Q: How does a binder grip a surface where charged side chains lie among exposed backbone and hydrophobic groups? The target is the 16S rRNA methyltransferase RsmD, and the design is an 84-residue minibinder.

Target: MIRIIAGTKKNRRVFSLPMTHHVKPISVRMRKSLFDILRPYITGSIFLDLYAGVGVVGLEALSRGAQKVVFVDKDITCLNAIKRNIKHLELESVSTVLKGDILQNLSWLNYYSPVGYDIVYMGPPYRDAQNNPLNYSLKTLSNVVEGKLLSKYGIVISQHHINEKLDTPQSLIKFRSEKYGDTIIDFFKPKKNV

Starting binder: EEEVTEEEDEELAELVFRLKALLADPAKKKYLKKHPKLAAKLVKARELLQTGKFKASKKSIKAVKSMKEKVDEAVEELEEEEAQ

A: It has to match each kind of chemistry locally. At the start, binder helix 1 lies against target Tyr153 and helix 3 against target Val115, and both reach target Asp118. All structures and binding effects here come from computation, not measurement.

Q: Does mutating binder Lys20 to Met and Gln50 to Arg improve affinity?

A: No, predicted affinity drops sharply. Lys20 originally forms a salt bridge with target Asp118, and Gln50 hydrogen-bonds to the same residue. The variant has no reliable placement, so neither mutation can be singled out. The start remains the running best.

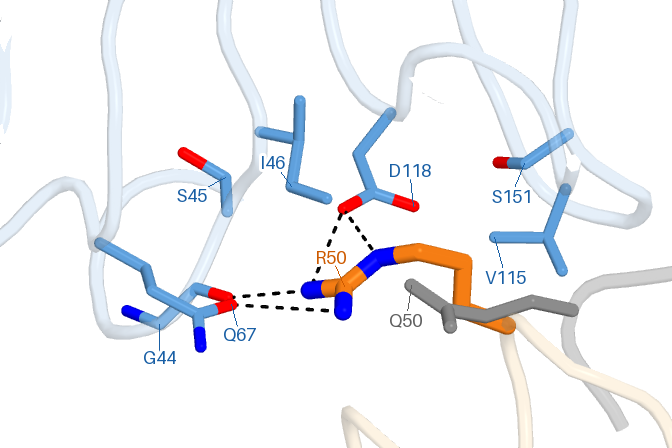
Gln50 to Arg near target Val115 and Asp118, with the old side chain gray, the new one orange and target residues blue. The close-ups each come from a single predicted structure, whose polar contacts are dashed; the text goes by what most predictions agree on, which may be fewer bonds.

Q: True or false: Asp9 to Tyr with Glu47 to Tyr costs some binding.

A: False; it gains predicted binding and becomes the running best. Tyr9 gives up aspartate's hydrogen bond to target Tyr153, but rests against target Tyr153 and Lys192 and hydrogen-bonds to the backbone of Pro190. Tyr47 keeps the contact with target Val115. A salt bridge appears between binder Glu10 and target Lys189, while binder Glu6 loses its bridge to target Lys192. Either ring may help.

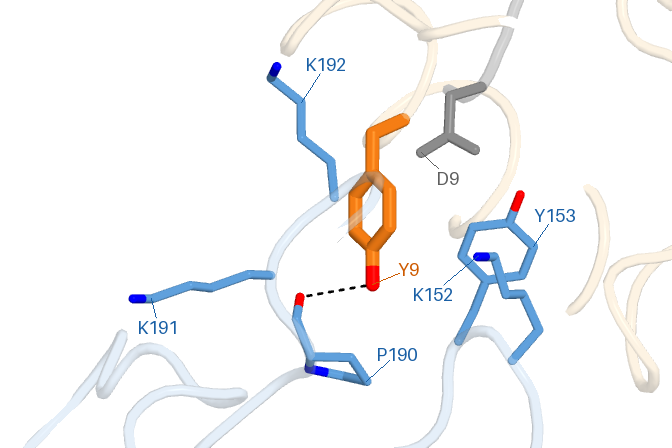
Asp9 to Tyr beside target Tyr153, Pro190 and Lys192.

Q: With Gln50 to Arg alone, does that binder become less sticky?

A: Yes, far less sticky in the prediction. Gln50 touches target Val115 and shares a backbone hydrogen bond with target Lys152; with arginine, no convincing complex emerges. Another positive charge near binder Lys20 may be unwelcome.

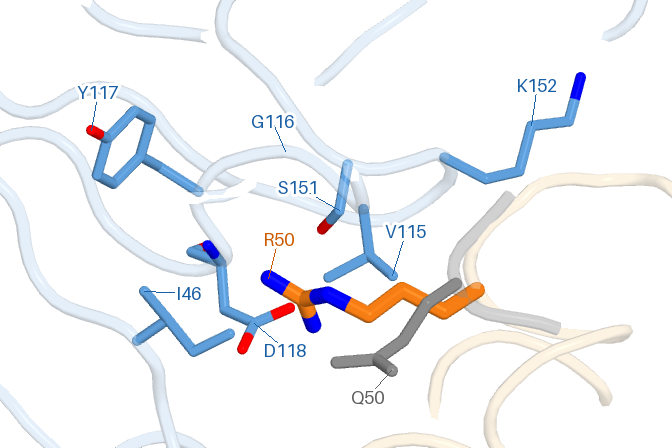
Gln50 to Arg, overlaid on the earlier pose, near target Val115 and Asp118.

Q: Do Glu2 to Met and Val4 to Glu improve affinity?

A: No, computed affinity drops steeply, and the placement becomes uncertain. Glu2 has no lasting contact, whereas Val4 makes a backbone hydrogen bond to target Lys192. That makes position 4 the likelier cause, though it is not isolated.

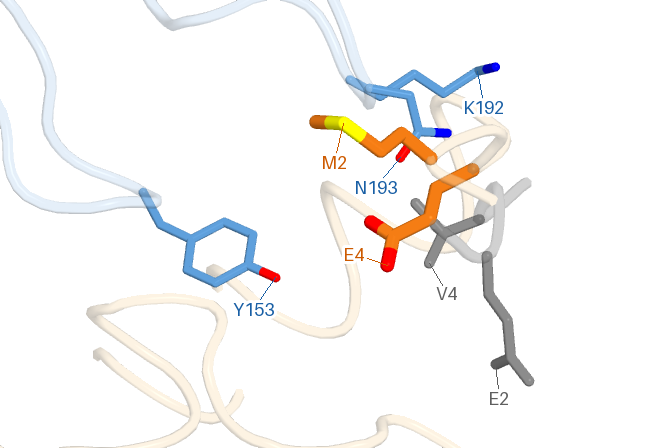
Val4 to Glu and Glu2 to Met, overlaid on the earlier pose, near target Lys192 and Asn193.

Q: True or false: Val4 to Glu with Lys20 to Ile costs binding.

A: True, much predicted binding is lost, leaving no trustworthy pose. Isoleucine cannot keep lysine's salt bridge to target Asp118, and glutamate may disturb the binder loop beside target Lys192. Both variants carrying Glu4 fare badly, which is suggestive.

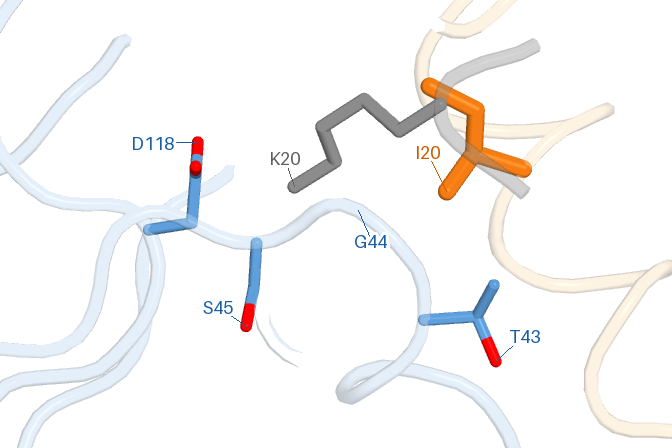
Lys20 to Ile near target Gly44 and Asp118.

Q: With Leu12 to Val and Ala13 to Glu, is the binder less sticky?

A: Yes, it is predicted to be much less sticky, with no settled placement. Both original residues lie against target Tyr153. Shortening one while enlarging and charging the other plausibly spoils the fit around that ring.

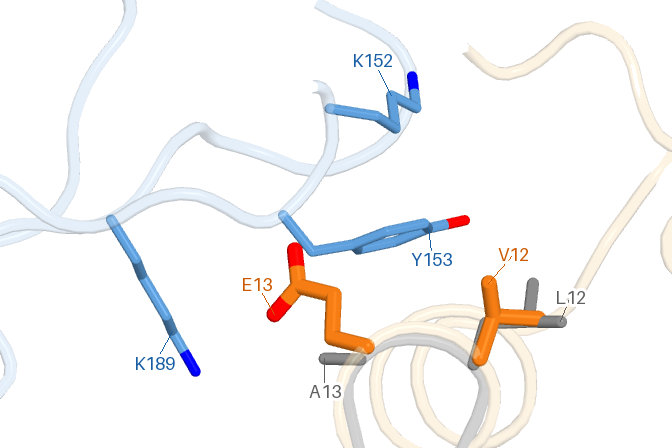
Ala13 to Glu and Leu12 to Val, overlaid on the earlier pose, near target Tyr153.

Q: Does Lys68 to Met improve affinity?

A: Yes, modelled affinity improves, and Met68 joins the running best. Neither side chain at this helix 4 position steadily contacts the target. Binder Phe17 gains contact with target Tyr153, so the effect may be indirect, but the contacts do not show how.

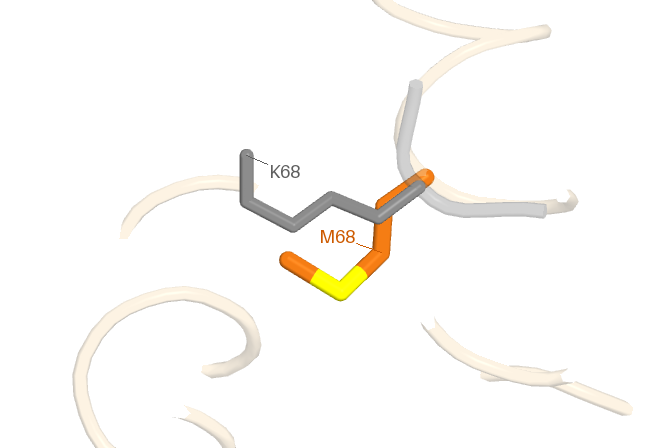
Lys68 to Met, with no target residue close enough to draw.

Q: True or false: Leu12 to Tyr with Gln50 to His costs binding.

A: True, the computed loss is large. Yet Tyr12 still meets target Tyr153, and His50 keeps glutamine's contacts with target Val115, Asp118 and Lys152. The contacts leave this loss unexplained.

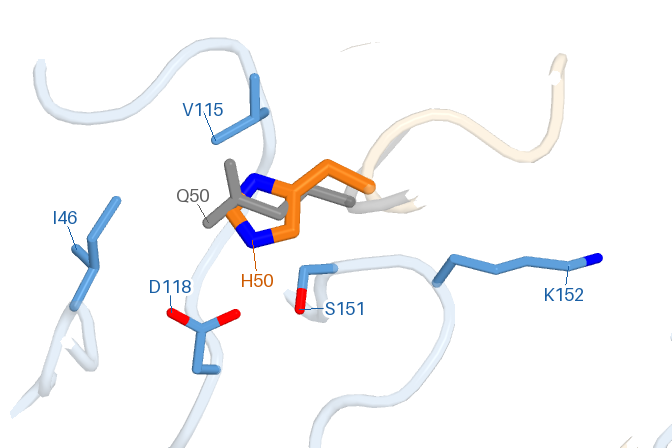
Gln50 to His near target Val115, Asp118 and Lys152.

Q: With Lys20 to Ile and Gln50 to Arg, is the binder less sticky?

A: No, it is predicted to be stickier, and both mutations enter the running best. Ile20 stays against target Gly44, while the salt bridge to target Asp118 passes from position 20 to Arg50. Arginine retains the contacts with target Val115 and Lys152, adds packing against target Ile46 and Ser151, and hydrogen-bonds to the Gly44 backbone. Binder Val4 shifts from target Asn193 to Lys192, and binder Tyr9 gains a hydrogen bond to the target Lys191 backbone.

Removing Lys20 may free target Asp118 for arginine. That cannot be the whole story, since Met20 with Arg50 fares badly; isoleucine's shape or the mutations accumulated since may also matter.

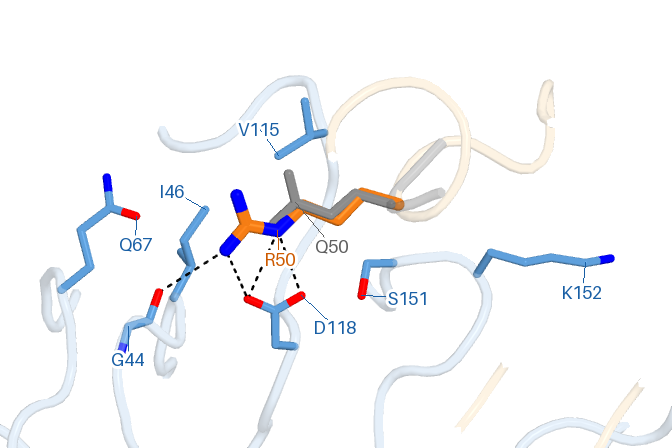
Gln50 to Arg among target Gly44, Ile46, Asp118 and Ser151.

Q: Do Tyr9 to Phe and Val16 to Met improve affinity?

A: No, predicted affinity is about steady, and neither is kept. Phe9 loses the hydrogen bonds to the backbone of target Pro190 and Lys191 but still packs there, while Met16 touches target Tyr153 as valine does. The ring at position 9 seems more important than its hydroxyl.

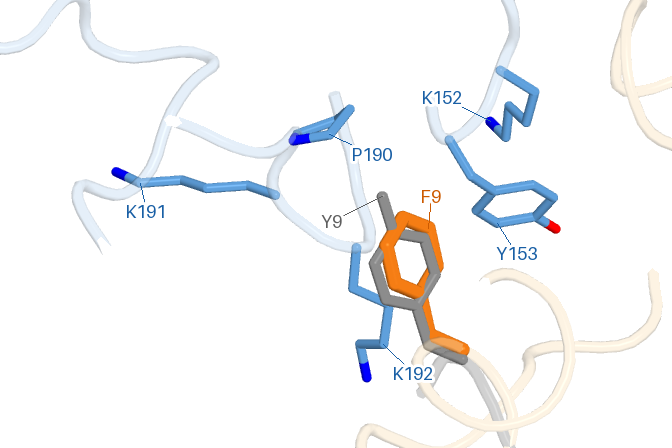
Tyr9 to Phe beside target Tyr153, Pro190 and Lys191.

Q: True or false: reverting Tyr9 to Asp and Arg50 to Gln costs binding.

A: True, modelled binding is lost. Asp9 hydrogen-bonds to target Tyr153 but packs less widely and lacks tyrosine's bonds to the target backbone. Gln50 offers target Asp118 a hydrogen bond in place of a salt bridge, and binder Glu10 loses its bridge to target Lys189. Either reversion could contribute.

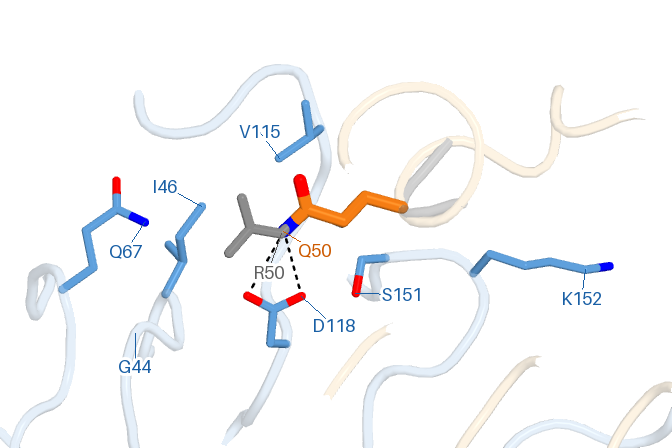
Arg50 to Gln near target Gly44, Ile46 and Asp118.

Q: With Ala13 to Val and Ala24 to Ile, is the binder less sticky?

A: Yes, it is expected to be far less sticky, and no dependable pose remains. Ala13 sits against target Tyr153, and Ala24 grazes target Thr43 and Gly44. Branched side chains may crowd these spots or destabilize helix 1.

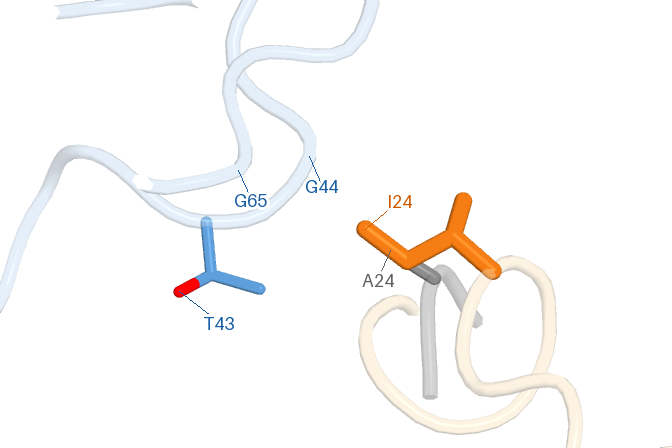
Ala24 to Ile, overlaid on the earlier pose, near target Thr43 and Gly44.

Q: Does Glu2 to Arg improve affinity?

A: No, computed affinity is roughly steady, so Glu2 stays. Neither residue holds on to the target, which probably explains why reversing this loop charge matters little.

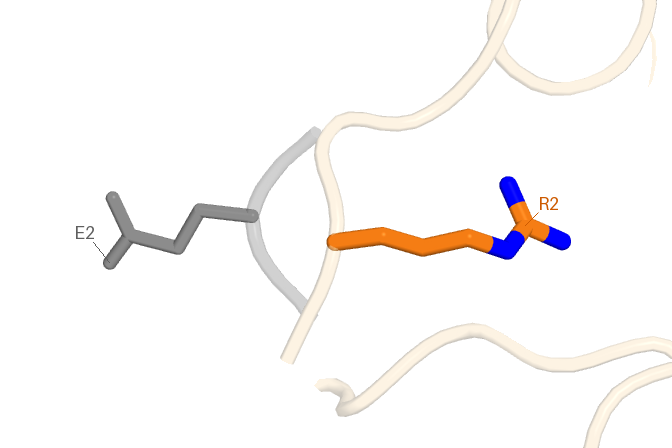
Glu2 to Arg, with the old binder overlaid on the new pose and no target residue close enough to draw.

Q: True or false: Tyr9 to Trp with Ala21 to Gln costs binding.

A: False; predicted binding is retained, and the running best is unchanged. Trp9 adds packing against target Lys152 and Pro190 but loses the hydrogen bond to target Lys191. Gln21 keeps alanine's contact with target Thr43 and adds hydrogen bonds to the backbone of target Arg39 and Pro40. The extra contacts bring no clear net gain.

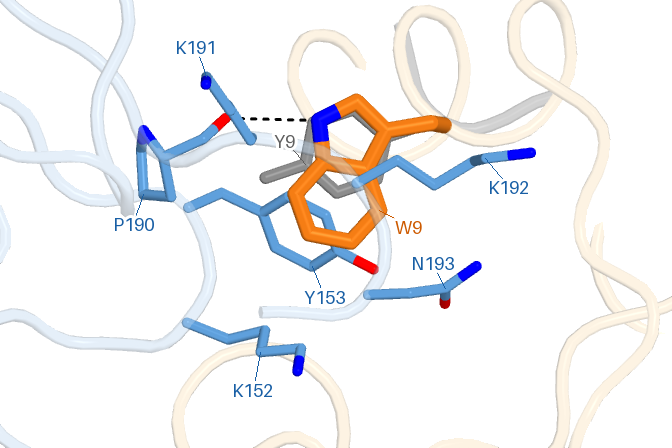
Tyr9 to Trp beside target Lys152, Tyr153 and Pro190.

Q: With Tyr9 to Glu and Leu12 to Arg, is the binder less sticky?

A: Yes, much less sticky as modelled. Both new residues still touch target Tyr153, and Glu9 hydrogen-bonds to it. However, tyrosine's bonds to the target backbone vanish, as does binder Val4's packing against target Lys192. Charged groups, being costly to bury, probably suit this patch poorly.

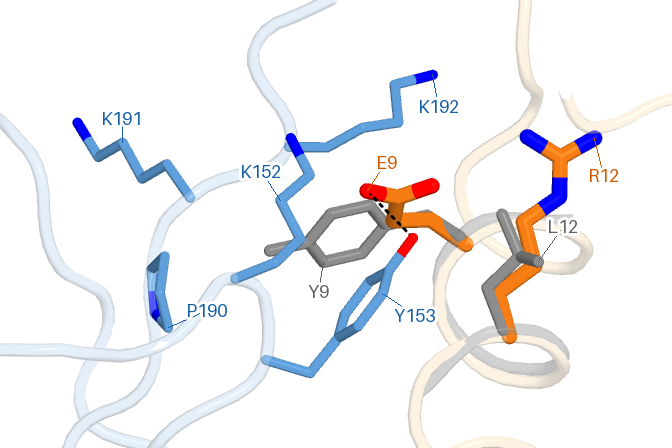
Tyr9 to Glu and Leu12 to Arg near target Tyr153 and Lys192.

Q: Does Glu2 to Gly improve affinity?

A: No, predicted affinity is about the same, and glycine is not kept. Gly2 brushes target Asn193 where glutamate has no stable contact. Binder Tyr9 loses its hydrogen bond to target Lys191, apparently at little cost.

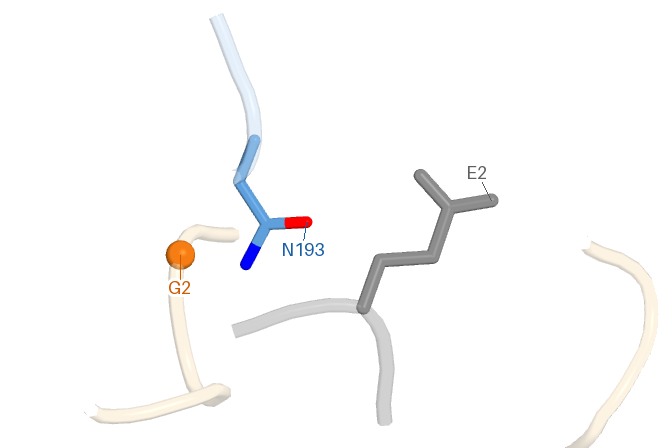
Glu2 to Gly near target Asn193, with the old binder overlaid on the new pose.

Q: Which design is best overall?

A: The one carrying Asp9 to Tyr, Lys20 to Ile, Glu47 to Tyr, Gln50 to Arg and Lys68 to Met. It is predicted to bind far better than the start, with a confidently modelled interface.

Final binder: EEEVTEEEYEELAELVFRLIALLADPAKKKYLKKHPKLAAKLVKARYLLRTGKFKASKKSIKAVKSMMEKVDEAVEELEEEEAQ

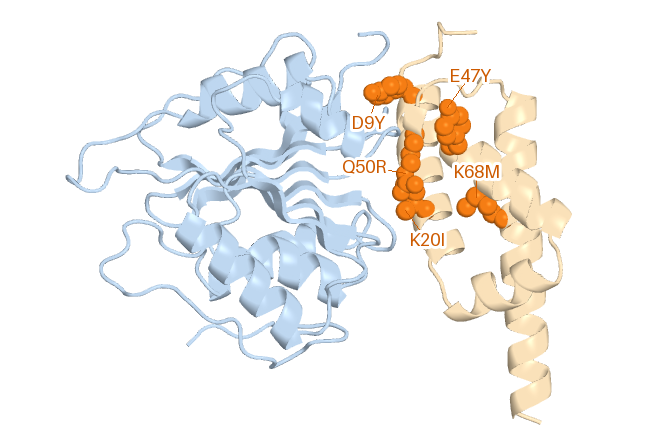
The final complex, with the target pale blue, the binder pale orange and side chains that differ from the start as orange spheres.

Q: What does this target want from a binder?

A: The predictions favor two anchors. Around target Tyr153 and Pro190 to Lys192, they favor an aromatic residue at binder position 9, backed by nonpolar Leu12, small Ala13, Val16 and Phe17. Nearby, binder Val4 lies against target Lys192, and binder Glu10 pairs with target Lys189.

Around target Asp118, they favor binder Arg50 together with Ile20, while binder Tyr47 and Thr51 cover target Val115. Binder Met68 appears to help from outside the interface, and position 2 is tolerant.

They disfavor binder Arg50 alongside Lys20. On the weaker evidence of paired mutations, they also disfavor acidic residues at positions 4, 9 and 13, replacing Leu12, and added bulk at positions 13 and 24.